# Side-chain changes in a minibinder against cobyrinate a,c-diamide synthase

The target is the GATase cobBQ-type domain of cobyrinate a,c-diamide synthase from Methanococcus maripaludis.

Target sequence: KIAVAFDESFNFYYWDNFDAMEENGAKLKFFSPLNDSEVPDCDTIYLGGGYPEIFSEKLSENKSMIDSIRNFDGKIYGECGGLMYLTNSIDGKEMLKLIDANAVMTPNVQGLSYVKGTFEKDCIIGEKSKEFKAHEFHYSKLININENDFSYRINRGKGIINSMDGITSKGGDIVGGYAHQHCIGNPY

Starting binder: GPDDLPMTPESRALRDEIVRAIDRALEDLDAPPFLIEAARRALKAVSDTANLRVNHVIAAYQMAAREAGAPDPRIDALARRWFQLGFSRI

In silico complex, binder last:
Amino acid sequence: KIAVAFDESFNFYYWDNFDAMEENGAKLKFFSPLNDSEVPDCDTIYLGGGYPEIFSEKLSENKSMIDSIRNFDGKIYGECGGLMYLTNSIDGKEMLKLIDANAVMTPNVQGLSYVKGTFEKDCIIGEKSKEFKAHEFHYSKLININENDFSYRINRGKGIINSMDGITSKGGDIVGGYAHQHCIGNPY
Amino acid sequence: GPDDLPMTPESRALRDEIVRAIDRALEDLDAPPFLIEAARRALKAVSDTANLRVNHVIAAYQMAAREAGAPDPRIDALARRWFQLGFSRI
């Protein structure tokens, strides 16, 4: 069971990925970080891309949802916008505080390329030593990074910092990255 | 930083086919306005220098089409060809 964030703030997904997940036996449930009071019953939360910075005040004000995600006892994977939501804040507006860093929007693109990477360890979306292909497209960056665990290295592309992506907390249960996965580039 | 992949005649032809098919499909989709708007913004941003904008168009279209219950298998097949082409070049 996978709870997928889906609303005006989180809507950048490839449906091909959802089809691949369902083919592998996953059951998907959509929920709204903007409008719902809690995460539905699930094993994994998937926070995709989107525009959380535009809706940062409303996301921050939904304390019930924030508490629900903070107390979630399972795996959480965030991409781009989802990564930003996982951090302490977006441009100063309090977010989930599950990744000890701060997201800031920038006027210039910080990452725009096809990405090639390698998993440095087993993680939510990949196996150690496996290569993957993805892409990145973001006008944000992380500052005040106090996490020292990154699950994948970026061989082509930018990532979060020092060619590392997949910033990791809670012993591997939470992983966030700028790379946008696609099932053709990462059949997981 | 890393650069976009340069357009080739093959990728341009496939991009043009995808853009035309999605542009037409969006006219008939009954999907939430924010998904239609995202797809239309992505279509306007497509250029020879930004292959990744086509990825954005595909993502936005797929979300809108599935919310409307009207996915087009031909467009989905074109999208898979697009990702196969892009990933083969890196």
């Amino acid at each position: 069971k996978i709870a997928v964030a889906f609303d005006e703030s989180f809507n950048f997904y490839y449906w091909d990925n959802f089809d691949a997940m369902e083919e592998n036996g996953a059951k998907l449930k959509f929920f709204s970080p903007l409008n719902d009071s809690e995460v539905p019953d699930c094993d994994t939360i998937y926070l995709g891309g989107g525009y959380p910075e535009i809706f940062s005040e409303k996301l921050s004000e939904n304390k019930s949802m924030i508490d629900s995600i903070r107390n979630f006892d399972g795996k959480i994977y965030g991409e781009c916008g989802g990564l930003m939501y996982l951090t302490n804040s977006i441009d100063g507006k309090e977010m989930l505080k599950l990744i000890d860093a701060n997201a800031v929007m920038t006027p210039n693109v910080q990452g725009l390329s096809y990405v090639k990477g390698t998993f440095e360890k087993d993680c939510i979306i990949g196996e150690k030593s496996k290569e993957f292909k993805a892409h990145e497209f973001h006008y944000s960056k992380l500052i005040n990074i106090n996490e020292n665990d990154f699950s994948y290295r970026i061989n082509r592309g930018k990532g979060i910092i020092n060619s590392m992506d997949g910033i990791t907390s809670k012993g591997g249960d939470i992983v966030g990255g700028y790379a946008h996965q696609h099932c053709i580039g990462n059949p997981y | 930083g890393p650069d976009d992949l340069p357009m080739t005649p093959e990728s341009r032809a496939l991009r043009d086919e995808i853009v035309r098919a999605i542009d037409r499909a969006l006219e008939d989709l009954d999907a939430p306005p924010f998904l239609i708007e995202a797809a239309r913004r992505a279509l306007k941003a497509v250029s020879d220098t930004a292959n990744l904008r086509v990825n954005h168009v595909i993502a936005a279209y797929q979300m809108a089409a599935r919310e409307a219950g009207a996915p087009d298998p031909r467009i989905d097949a074109l999208a898979r060809r697009w990702f196969q082409l892009g990933f083969s070049r890196i």

All structures and effects on binding are computational predictions, not measurements.

## 1. Positions 34, 87 and 90

The first mutant changes binder phenylalanine 34 to leucine, phenylalanine 87 to leucine and isoleucine 90 to valine. It is predicted to bind far more loosely than the baseline (the best design so far, here the starting binder). No reliable complex emerges. Each change shrinks a contacting side chain, including Phe87, which originally lies against target Tyr114, Ala134, His182 and Ile184.

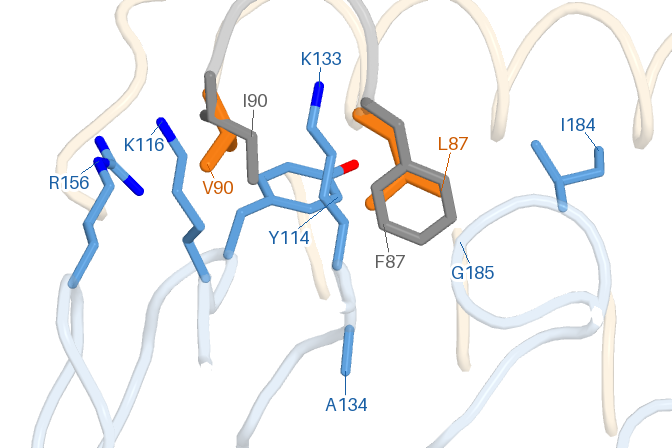
Phenylalanine 87 to leucine and isoleucine 90 to valine near target Tyr114 and Lys133, with old side chains gray, new ones orange and target residues blue. Throughout, dashed lines are the polar contacts of just the one model drawn; a bond that most other predictions lack is treated as absent in the text.

## 2. Positions 2 and 63

Changing proline 2 to glutamate and methionine 63 to phenylalanine is expected to weaken binding. Glu2 rests against target Leu112, which proline only grazes. Phe63, in helix 3, keeps methionine's aromatic partners on the target and adds Phe30. These gains do not explain the decline.

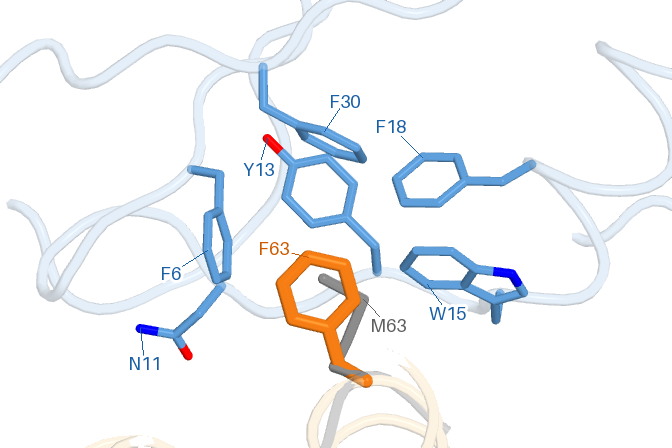
Methionine 63 to phenylalanine, with target Phe6, Trp15, Phe18 and Phe30.

## 3. Positions 34, 56 and 87

With phenylalanine 34 to leucine, histidine 56 to glycine and phenylalanine 87 to isoleucine, predicted affinity decreases. Leu34 loses target Asp7 and Asn11, Gly56 hardly reaches Phe12, and Ile87 retains only Lys133 and Ile184. The smaller residues apparently leave too much surface uncovered.

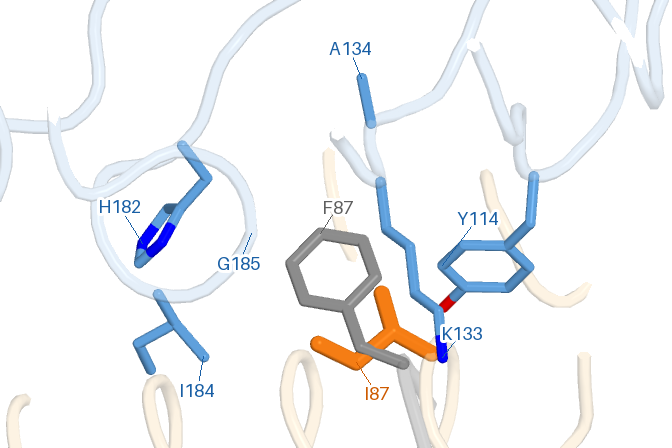
Phenylalanine 87 to isoleucine, with target Tyr114, Lys133 and Ile184.

## 4. Positions 35 and 58

The mutant with leucine 35 to phenylalanine and isoleucine 58 to valine is predicted to bind more loosely than the baseline. Position 35 still meets target Phe6, position 58 loses a marginal contact with Tyr14, and binder Phe34 leaves target Asp7. The added ring may displace its neighbor without gaining a partner.

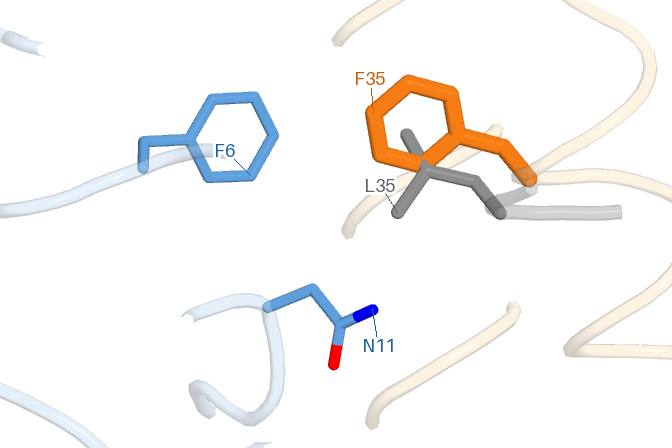
Leucine 35 to phenylalanine, with target Phe6 and Asn11.

## 5. Positions 34, 66 and 67

Phenylalanine 34 to arginine, arginine 66 to isoleucine and glutamate 67 to tryptophan together are expected to weaken binding greatly. The model cannot place this mutant with confidence. Isoleucine cannot reproduce Arg66's salt bridge to target Asp19, and tryptophan may crowd target Phe6, but no single cause is isolated.

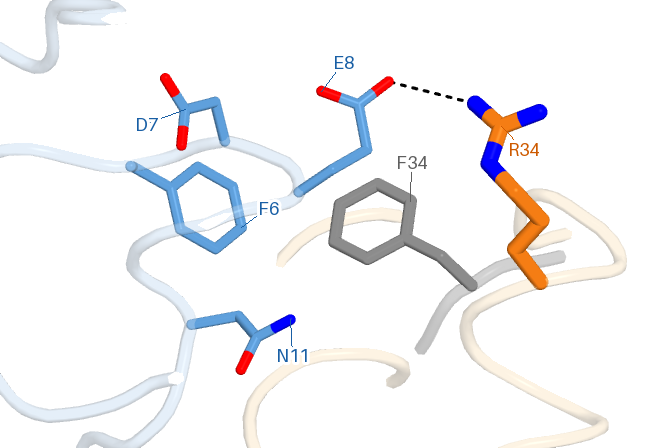
Phenylalanine 34 to arginine, with target Asp7, Glu8 and Asn11.

## 6. Positions 66 and 84

With arginine 66 to asparagine and glutamine 84 to serine, predicted affinity is maintained, and the baseline stays. Asn66 gives up the salt bridge to target Asp19 but still lies against Trp15, now with a hydrogen bond. Ser84 only brushes target Ile184. The bridge thus appears dispensable here.

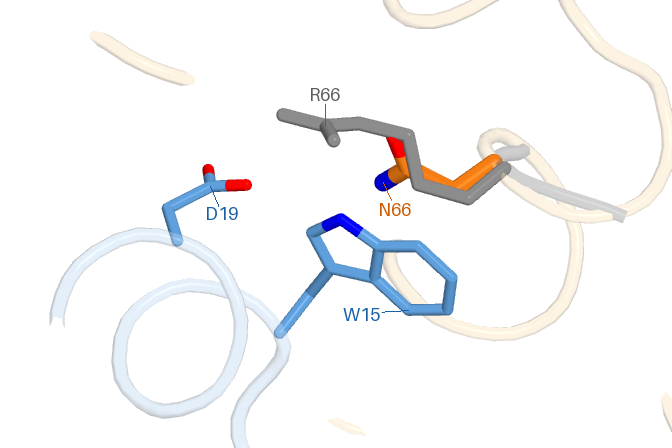
Arginine 66 to asparagine, with target Trp15 and Asp19.

## 7. Positions 59 and 87

The mutant with alanine 59 to histidine and phenylalanine 87 to leucine is predicted to bind much more loosely, and yields no dependable complex. Ala59 sits against target Phe12 and Tyr14, where histidine may not fit. Leucine again removes the broadly contacting ring at 87.

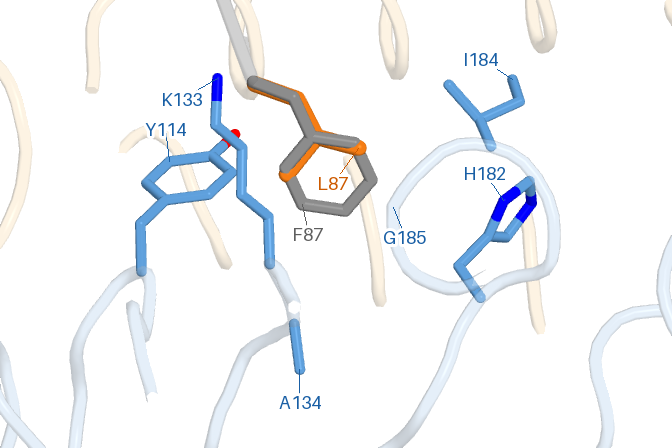
Phenylalanine 87 to leucine, with target Tyr114, His182 and Ile184.

## 8. Positions 55, 63 and 83

The mutant with asparagine 55 to arginine, methionine 63 to phenylalanine and phenylalanine 83 to aspartate is predicted to be about level with the baseline and is not retained. Arg55 lies against target Tyr14 and His135, which asparagine only skims, while Phe63 keeps methionine's partners. Asp83 loses target His182 and Ile184 and brings a like charge near Asp16. Gains and losses may cancel.

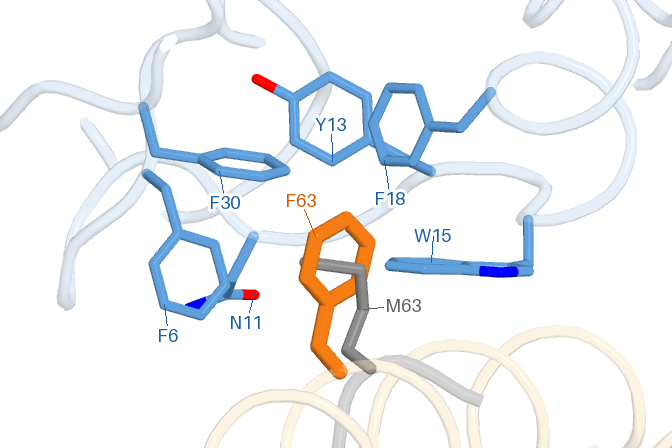
Methionine 63 to phenylalanine, with target Phe6, Tyr13, Trp15 and Phe18.

## 9. Positions 55 and 83

With asparagine 55 to phenylalanine and phenylalanine 83 to histidine, predicted affinity increases, and this mutant becomes the baseline. Phe55 turns a marginal position in helix 3 into a contact with target Phe12, Tyr14, His135 and Phe137, a ring-rich patch suited to an aromatic partner. His83, in helix 4, still meets target His182 and Ile184 and adds a hydrogen bond to His182. Either change could account for the gain, which comes despite binder Gln62 losing its hydrogen bonds.

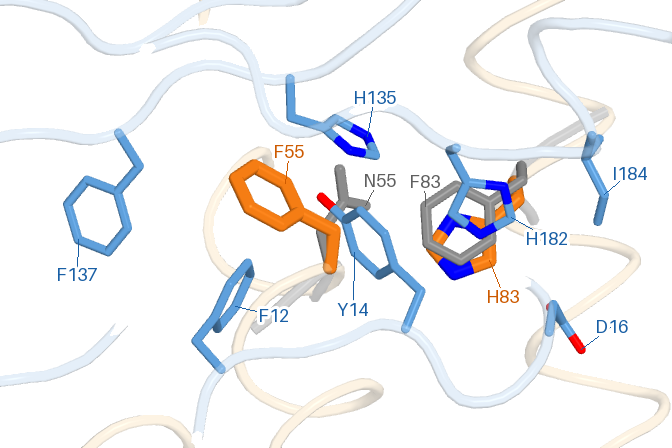
Asparagine 55 to phenylalanine and phenylalanine 83 to histidine, with target Phe12, Tyr14, His135 and His182.

## 10. Positions 4 and 87

The mutant with aspartate 4 to glutamate and phenylalanine 87 to isoleucine is predicted to bind more loosely than the new baseline. Despite keeping its charge, Glu4 loses the salt bridge to target Arg156 and the hydrogen bond to the Tyr114 backbone, suggesting that length matters in this loop. Ile87 again reaches only target Lys133 and Ile184.

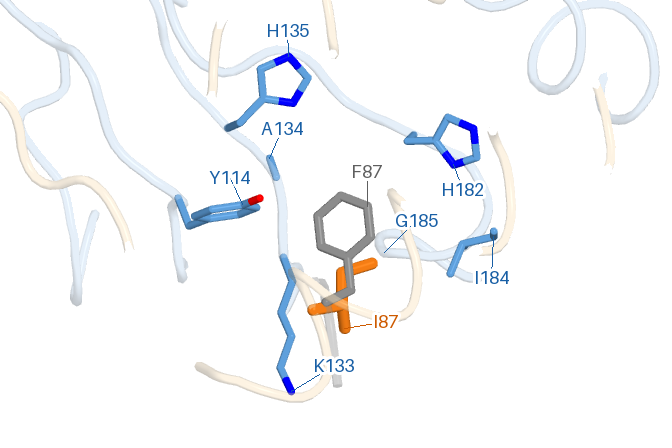
Phenylalanine 87 to isoleucine, with target Lys133, His135 and Ile184.

## 11. Positions 86 and 90

Glycine 86 to leucine with isoleucine 90 to valine is expected to weaken binding greatly. Leu86 gains fuller contact with target Tyr114, and the terminal Val90 trades Arg156 for Lys116. Binder Arg80 and Gln84 both leave target Ile184, so added bulk may be shifting helix 4.

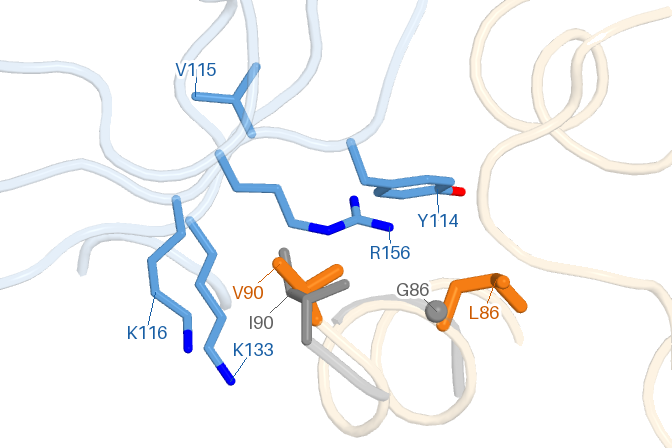
Glycine 86 to leucine and isoleucine 90 to valine, with target Tyr114, Lys116 and Arg156.

## 12. Positions 52 and 67

With leucine 52 to methionine and glutamate 67 to lysine, predicted affinity decreases. Met52 covers the same target strand, Leu112 to Tyr114, and Lys67 keeps Phe6 while adding Trp15. Binder Arg80 loses target Ile184, but the contacts offer no clear explanation.

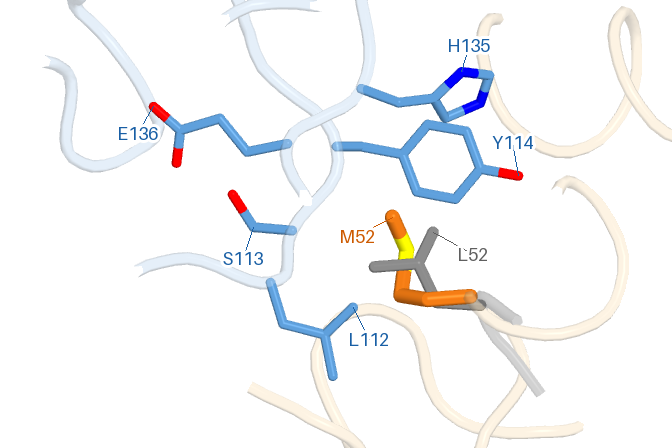
Leucine 52 to methionine, with target Leu112, Ser113 and Tyr114.

## 13. Positions 34 and 90

The mutant with phenylalanine 34 to glutamate and isoleucine 90 to valine is predicted to bind far more loosely. Glu34 replaces packing on the target's acidic loop with a probable repulsion from Glu8. Val90 loses target Lys133 and Arg156. Every Val90 mutant fares much worse, though none isolates that change.

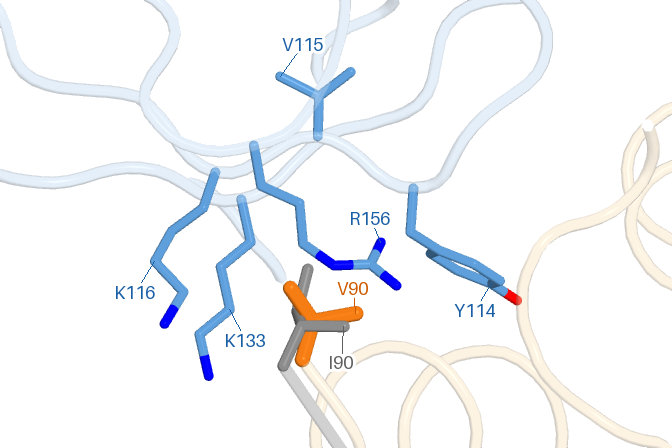
Isoleucine 90 to valine, with target Tyr114, Lys133 and Arg156.

## 14. Positions 35, 66 and 87

Leucine 35 to valine, arginine 66 to serine and phenylalanine 87 to tyrosine are expected to weaken binding greatly. No credible bound structure results. The shorter residues may fall short of target Phe6 and Trp15, and tyrosine's hydroxyl may not fit the site that Phe87 fills.

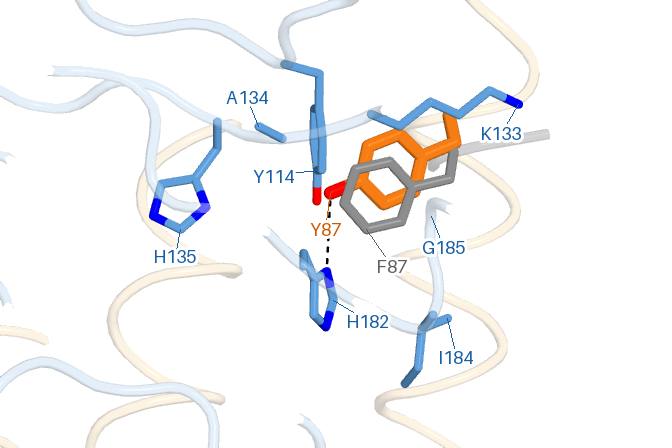
Phenylalanine 87 to tyrosine, with target Tyr114, His135 and His182.

## 15. Positions 34, 43 and 63

With phenylalanine 34 to arginine, leucine 43 to glycine and methionine 63 to phenylalanine, predicted affinity increases greatly, and this mutant becomes the baseline. Arg34, in helix 2, forms a salt bridge with target Glu8. Phe63 keeps target Phe6 but leaves Tyr13, Trp15 and Phe18 for Asp7, Glu8 and Asn11, the surface formerly covered by binder Phe34. Position 43 has no stable target contact before or after, so any effect is presumably indirect. Arg34 and Phe63 each appear in earlier mutants that bring no gain, suggesting that the benefit depends on context.

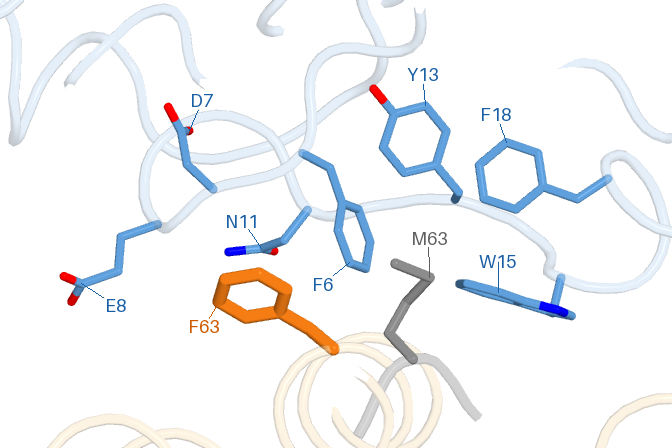
Methionine 63 to phenylalanine, with target Phe6, Asp7, Glu8 and Asn11.

## What the predictions favor

Mutant 15, which retains the changes of mutant 9, is the best overall and is predicted to bind far more tightly than the starting design.

Final binder: GPDDLPMTPESRALRDEIVRAIDRALEDLDAPPRLIEAARRAGKAVSDTANLRVFHVIAAYQFAAREAGAPDPRIDALARRWHQLGFSRI

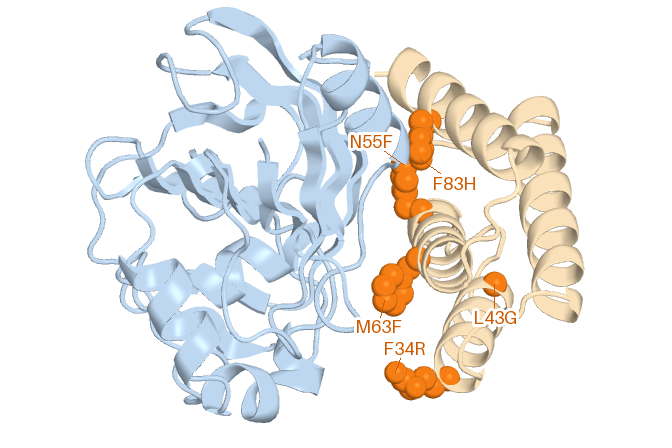
The final complex, with the target pale blue, the binder pale orange and side chains that differ from the start as orange spheres.

The predictions favor an aromatic and hydrophobic core: binder Phe55 against target Phe12, Tyr14 and His135, Phe87 between target Tyr114, His182 and Ile184, and Leu52 and Ile90 along the target strands. Phe63 covers the target's Phe6 loop in the final combination.

Around that core, the models favor complementary polar groups: binder Arg34 opposite target Glu8, Asp4 opposite target Arg156, and His83, which now hydrogen-bonds to target Asp16. Position 66 accepts arginine or asparagine beside target Trp15.

The predictions argue against replacing binder Phe87, shortening Ile90, adding bulk at Ala59 or Gly86, or placing an acid near target Glu8. Because every mutant combines changes, these preferences remain inferences.